The target is U6 snRNA-associated Sm-like protein LSm8: MTSALENYINRTVAVITSDGRMIVGTLKGFDQTINLILDESHERVFSSSQGVEQVVLGLYIVRGDNVAVIGEIDEETDSALDLGNIRAEPLNSVAH

The starting binder is a 123-residue nanobody: EVQLVESGGGLVKPGGSLRLSCAASGFTVSSYLMAWFRQAPGKEREFVSAIDSDGLTLYADSVKGRFTISRDNAKNSLYLQMNSLRAEDTAVYYCARQGPIQRPGGGEAREYWGQGTLVTVSS

Modelled complex:
């Protein structure tokens, strides 16, 4: 796991937290317990009634015990999204 | 007003040590995510180390075991102890604080940065 994250250094990642938040940012570092430091990050807030809201976080740590999923963002696909027109239910807390 | 002032840089031989300091004003260091970044000539800014408000520390792989981040609440300062320095550590080192978290429609959030202190590791 740790060696897989090394390939994502300086890449844009999306992190799904256990409490259901989606945080997008540039991965700058991590440790053995998957604490992540992100730069230029924001949270994407989903709702059934509005477009995706982006809350600017900037330099931000996601604690490893709150990391549920990590994935690389495909910038071409992501830049083509119209976030203002996306409607979705907020994620519930991720149990496991 | 948030200000960060780095000091402690200089010329050192390989294998040597330096301690960088970052004096903070306008906020309490222990209440925020604080970080060190560095930038060598012609390169992108590189993450070095961070410490969050709970005291969790993170290090880039290239500095683990050699560098130690710390803070002193009484002096409201952030430190980077750098041991076993290598030529590759030559860079301007910057102290940074997490910017304010903002909801949509707020002003642009920005990290706060010092002006940097030069570390040169050379024979």
């Amino acid at each position: 796991m740790t060696s897989a994250l090394e390939n994502y250094i300086n890449r844009t990642v999306a992190v799904i937290t256990s409490d259901g938040r989606m945080i997008v940012g540039t991965l700058k570092g991590f440790d053995q317990t998957i604490n992540l430091i992100l730069d230029e990050s924001h949270e994407r807030v989903f709702s059934s009634s509005q477009g995706v809201e982006q809350v600017v976080l900037g330099l931000y740590i996601v604690r490893g015990d709150n990391v549920a999923v990590i994935g690389e963002i495909d910038e071409e696909t992501d830049s083509a999204l119209d976030l203002g027109n996306i409607r979705a239910e907020p994620l519930n807390s991720v149990a496991h | 007003e948030v200000q960060l002032v780095e000091s402690g840089g200089g010329l050192v031989k390989p294998g040597g040590s330096l301690r960088l300091s970052c004096a903070a004003s306008g906020f309490t260091v222990s209440s925020y995510l604080m970080a060190w970044f560095r930038q060598a000539p012609g390169k992108e800014r590189e993450f070095v180390s961070a410490i969050d408000s709970d005291g969790l520390t993170l290090y880039a792989d290239s500095v683990k075991g050699r560098f130690t981040i710390s803070r002193d609440n009484a002096k409201n300062s952030l430190y980077l102890q750098m041991n076993s320095l290598r030529a590759e550590d030559t860079a301007v080192y910057y102290c940074a604080r997490q910017g304010p978290i903002q909801r949509p429609g707020g002003g642009e959030a920005r990290e706060y940065w010092g002006q940097g202190t030069l570390v040169t590791v050379s024979s």

The site lies mostly on the target's β-strands. It includes the hydrophobic I37, V56, L57, Y60 and I61, along with L59 in a loop and the charged D39, E53 and R63. Numbering runs sequentially along each chain, without an antibody scheme. All structures and binding effects here are computed rather than measured.

## Mutant 1: L33W

Problem: Is predicted binding better after L33W, or not?

Solution: Not. It's far worse. In CDR1, the binder's L33 rests against target L59, Y60 and I61. With tryptophan there, the binder has no reliable placement, which suggests that the large ring does not fit this patch.

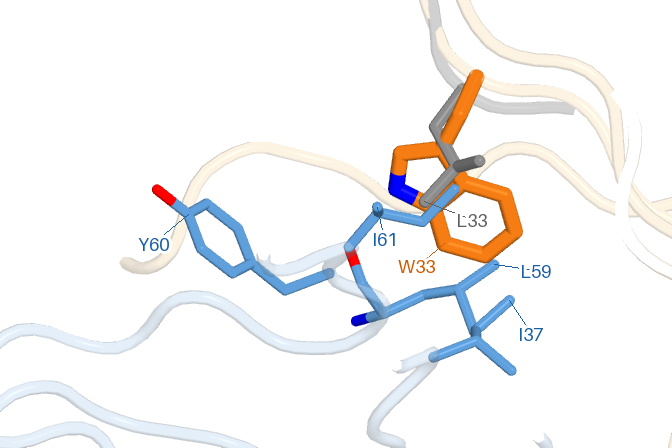
L33W near target I37, L59, Y60 and I61, with the old side chain gray, the new one orange and target residues blue. Each close-up shows one of several predicted models, with close polar atoms joined by dashes; the description keeps to bonds found in a majority of the models.

## Mutant 2: L56E

Problem: If you try L56E in the starting binder, what would you anticipate?

Solution: A steep predicted decline. L56 in CDR2 lies against target N35, I61 and R63, whereas glutamate only grazes R63. Its opposite charge apparently cannot replace leucine's packing. New contacts from binder F37 to target K28, and binder Q98 to target L59, do not compensate.

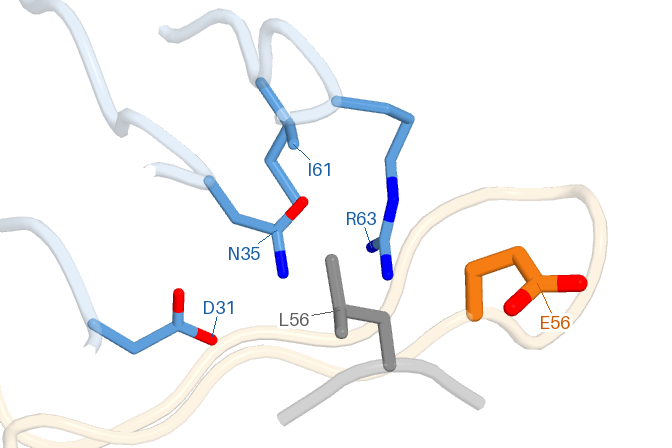
L56E beside target N35, I61 and R63.

## Mutant 3: Q98W and R103I

Problem: After Q98W and R103I, does the binder attach better than before?

Solution: No, it is predicted to attach much less well. Both positions are in CDR3, where Q98 hydrogen-bonds to the backbone of target L59 and R103 has no lasting contact. The mutant's pose is uncertain, and the two effects cannot be separated.

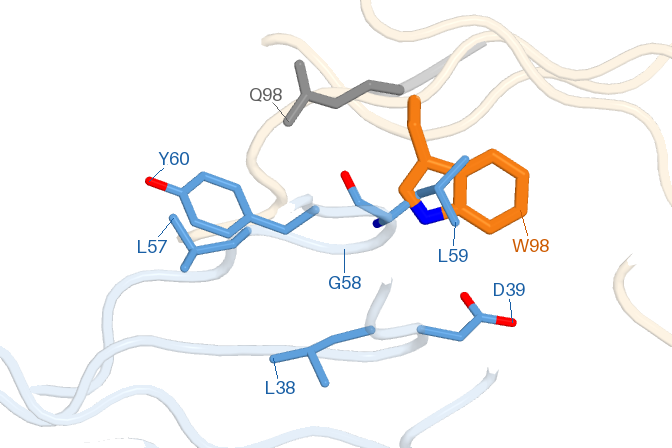
Q98W near target D39, L57, L59 and Y60.

## Mutant 4: L33Y and L58K

Problem: Would L33Y with L58K bind any differently from the starting design?

Solution: Yes, far more weakly in the prediction, with no dependable pose. Binder L33 meets target L59, Y60 and I61, while L58 in CDR2 covers target F30, D31, N35 and I61. Either a wider ring or a new charge could upset this packing.

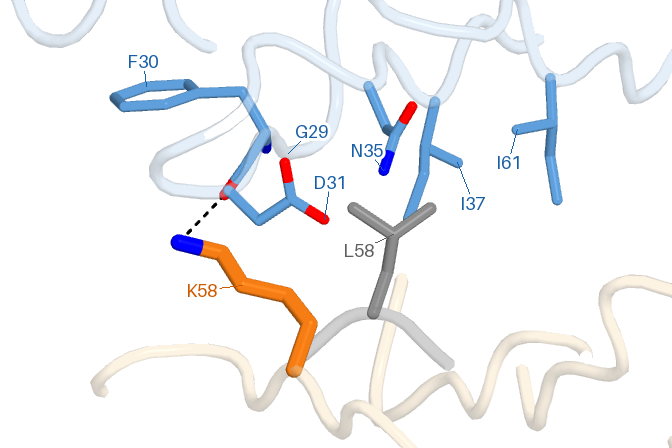
L58K among target F30, D31, N35 and I61.

## Mutant 5: Q98R

Problem: Does Q98R make this a better binder?

Solution: Yes, it is predicted to. Glutamine's hydrogen bond to the backbone of target L59 gives way to packing against that residue. Arginine's long, flexible chain may lie along the leucine while keeping its charged tip exposed. The gain comes despite binder P104 and A109 losing touch with target E53 and V56, respectively. Q98R is carried forward.

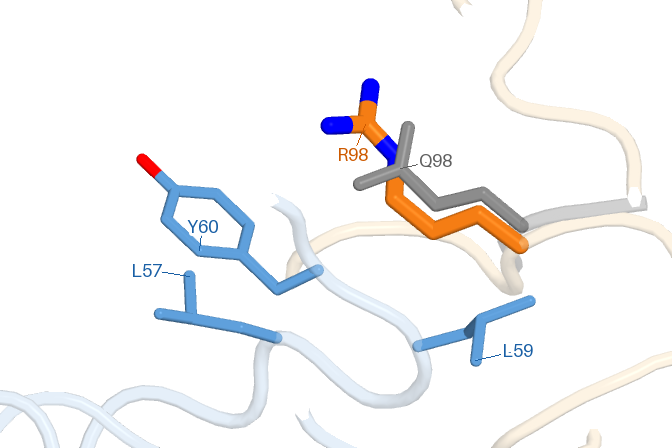
Q98R beside target L57, L59 and Y60.

## Mutant 6: L56R and L58F

Problem: Do L56R and L58F together enhance binding?

Solution: No, they sharply reduce predicted binding. In the best design so far, these CDR2 leucines together cover target D31, N35, I37, I61 and R63. The mutant cannot be placed with confidence. Arginine might repel target R63, or phenylalanine might crowd its neighbours.

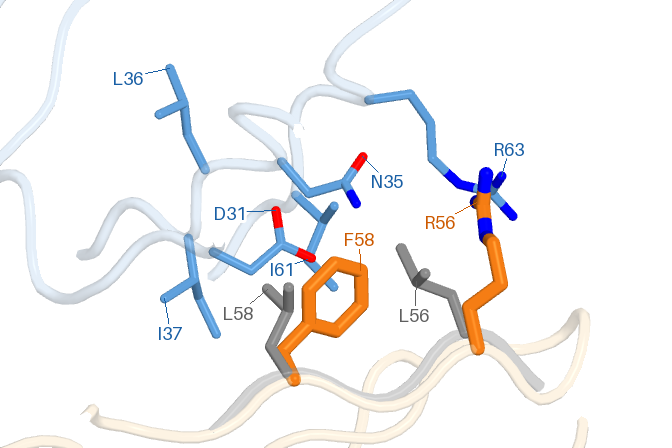
L56R and L58F near target N35, I37, I61 and R63.

## Mutant 7: D54R and L58A

Problem: Is binding better after D54R and L58A, or not?

Solution: It is predicted to be far worse, and no clear pose emerges. D54 in CDR2 forms a salt bridge with target R63, so arginine would put like charges together. Alanine also lacks L58's reach toward target D31, N35, I37 and I61. Either could explain the drop.

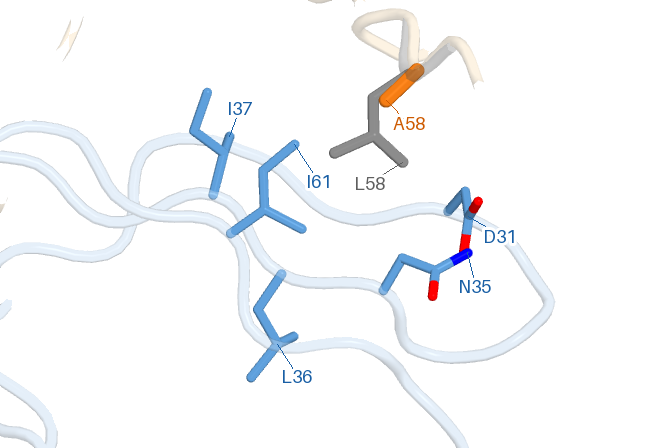
L58A near target D31, N35, I37 and I61.

## Mutant 8: R98L and I101L

Problem: What would you anticipate from R98L with I101L?

Solution: A large decline in computed binding. In CDR3, R98 leans on target L59 and I101 on target L57. Leucines look like natural partners for both, yet the mutant has no trustworthy pose. Shape or polarity may matter as much as hydrophobicity here.

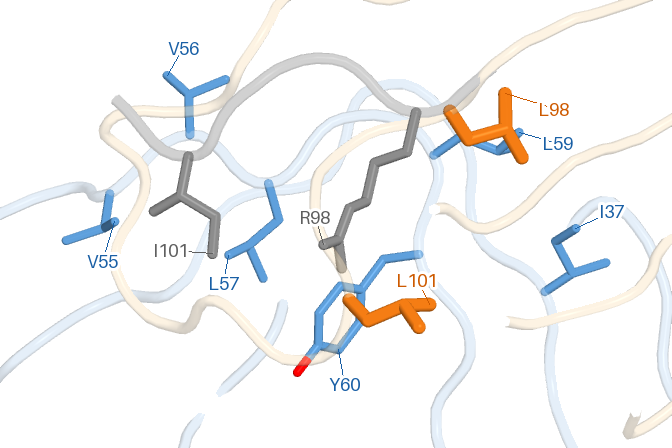
R98L and I101L near target V56, L57 and L59.

## Mutant 9: D52E and G99E

Problem: With D52E and G99E, does the binder attach better than before?

Solution: No, it is predicted to attach about as before. Position 52 in CDR2 trades its salt bridge with target R63 for packing against I61. Position 99 in CDR3 loses a glancing contact with target L57. The binder shifts, bringing its F47 onto target L59 and its E111 away from the like-charged target D39. Gains and losses may cancel, and neither substitution is kept.

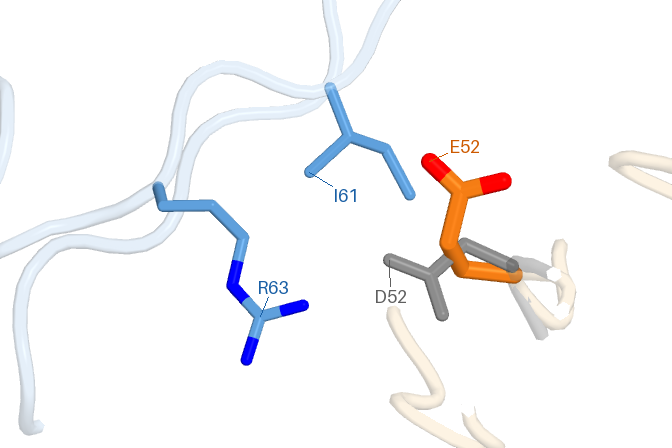
D52E beside target I61 and R63.

## Mutant 10: G106S and E111K

Problem: Would G106S with E111K bind any differently from the best design so far?

Solution: Yes, more strongly, by prediction. E111 in CDR3 sits near target D39, acid beside acid. Lysine forms a salt bridge instead and still packs against target L59, though it gives up the backbone hydrogen bond there and the contact with G58. Binder D52 also gains contact with target I61, and binder P104 with target E53.

Position 106 has no steady partner before or after, so the charge reversal is the likelier cause, though it is not tested alone. Both substitutions are kept.

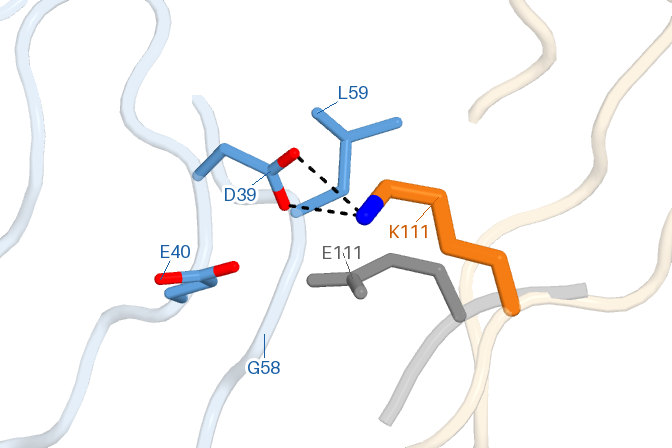
E111K beside target D39, G58 and L59.

## Mutant 11: R98W

Problem: Does R98W make this a better binder?

Solution: No, a far worse one is predicted. By now, binder R98 both packs against target L59 and hydrogen-bonds to its backbone. Tryptophan alone is enough to leave the pose unresolved. As mutant 3 also suggests, a broad, rigid ring seems ill suited to this position.

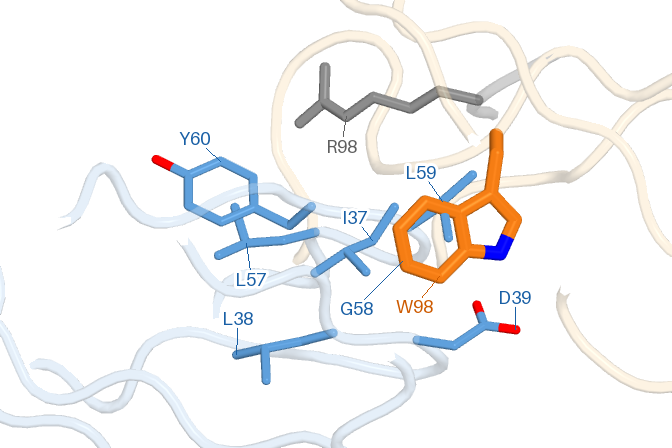
R98W near target D39, L57, L59 and Y60.

## Mutant 12: L58S and P104N

Problem: Does the mutant with L58S and P104N enhance binding?

Solution: No, it greatly reduces modelled binding. Binder L58 spans target F30, D31, N35, I37 and I61, but serine retains only I37. In CDR3, N104 keeps proline's contact with target E53 and exchanges packing against Q54 for a backbone hydrogen bond. Binder Q102 gains packing with target V56, while binder K111 loses it with target L59. The stripped-down contact at 58 looks the likelier cost.

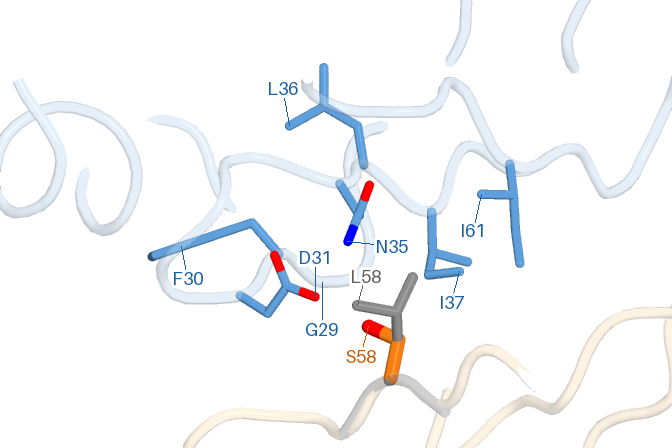
L58S among target F30, D31, N35, I37 and I61.

## Mutant 13: G105D and A109P

Problem: Is predicted binding better after G105D and A109P, or not?

Solution: Better, yes. Direct contacts do not explain it: neither new CDR3 residue steadily touches the target, and A109's contact with target V56 is gone. Nearby, however, binder R98 gains a hydrogen bond to the backbone of target L57. Binder Q102 and P104 settle against target V56, although P104 leaves E53. Perhaps the pair reshapes the loop, with proline limiting its motion. Both are carried forward.

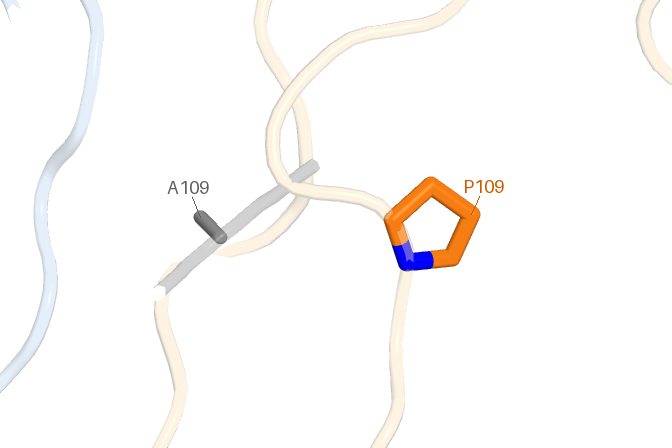
A109P, with the old binder laid onto the new pose and no target residue near enough to draw.

## Mutant 14: L33A and I101S

Problem: If you try L33A with I101S, what outcome would you anticipate?

Solution: A severe predicted decline, with no convincing pose. Binder L33 covers target L59, Y60 and I61, and binder I101 meets target L57. Shortening both probably removes too much nonpolar surface, though each one's share is unknown.

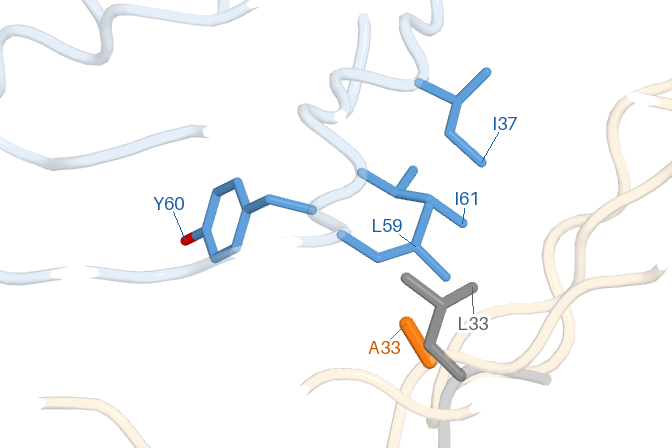
L33A beside target L59, Y60 and I61.

## Mutant 15: D52M and R110M

Problem: After D52M and R110M, does the binder attach better?

Solution: No, it is expected to attach far less well. Binder D52 touches target I61 and forms a salt bridge with R63, while R110 in CDR3 rests on target V56. Methionine cannot supply that bridge, but the mutant's pose is too uncertain to show which loss matters.

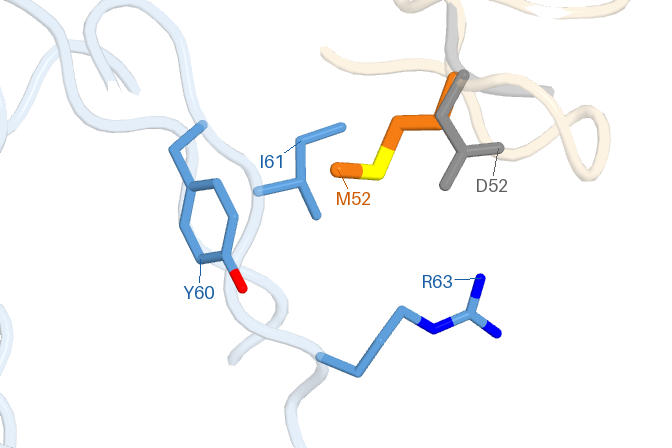
D52M near target Y60, I61 and R63.

## Mutant 16: D52E and L58A

Problem: Would D52E and L58A leave the nanobody binding any differently?

Solution: Yes, much more weakly in the prediction. Binder E52 loses the salt bridge and merely brushes target I61 and R63. Of leucine's broad footprint, A58 keeps only target I37. The pose moves, separating binder L56 from target I61 and breaking binder R98's hydrogen bond to target L57. D52E is tolerated in mutant 9, which points toward L58A, although the backgrounds differ.

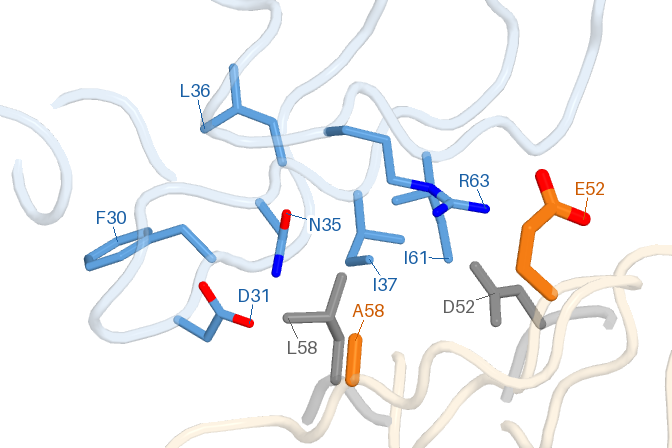
D52E and L58A near target N35, I37, I61 and R63.

## Mutant 17: L33V and L58N

Problem: Do L33V and L58N make this a better binder?

Solution: No, it is predicted to be far worse, and its placement is unreliable. Valine may fall short of target L59, Y60 and I61. Asparagine is about leucine's size, but its polar amide may suit target F30, L36, I37 and I61 poorly.

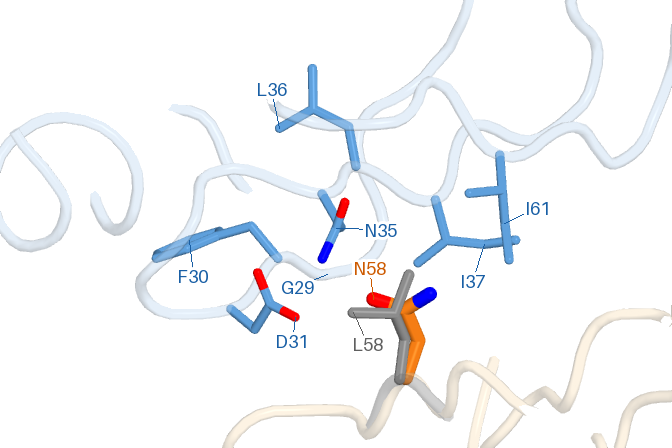
L58N near target F30, N35, I37 and I61.

## The resulting design

The overall best is mutant 13, which carries Q98R, G105D, G106S, A109P and E111K. It is predicted to bind far better than the starting design, with a confidently modelled interface.

Its sequence is: EVQLVESGGGLVKPGGSLRLSCAASGFTVSSYLMAWFRQAPGKEREFVSAIDSDGLTLYADSVKGRFTISRDNAKNSLYLQMNSLRAEDTAVYYCARRGPIQRPDSGEPRKYWGQGTLVTVSS

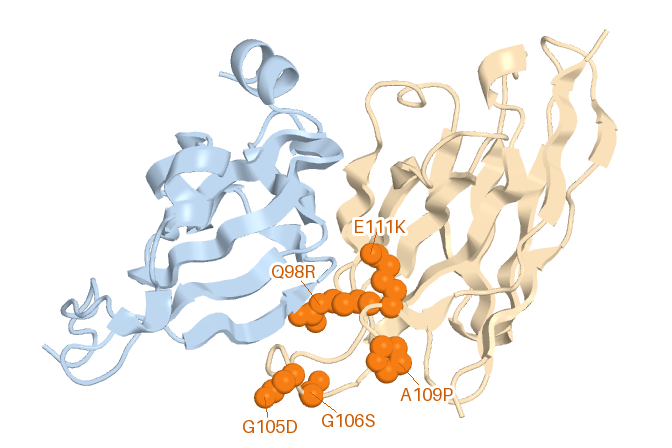
The whole complex, with the target pale blue, the binder pale orange and side chains that differ from the start as orange spheres.

## What LSm8 wants from a binder

The predictions favor leucines at binder positions 33, 56 and 58, gathered around target I61. L33W and L56E each cause a large predicted loss alone. Every mutant that replaces L58 also fares badly, though always with a second substitution. Beside this core, the favored design keeps binder D52 and D54 paired with target R63, although glutamate at 52 is tolerated in one combination.

In CDR3, the predictions favor a long, flexible arginine at 98, which packs against target L59 and hydrogen-bonds to the nearby backbone. Paired substitutions give less direct support for keeping I101 against target L57 and placing a positive charge at 111, opposite target D39. D105 and P109 help as a pair, possibly by positioning their neighbours along target V56 and L57.

The changes to avoid, on these predictions, are tryptophan at 33 or 98, shrinking the core leucines or making them polar, and probably placing like charges next to target D39 or R63.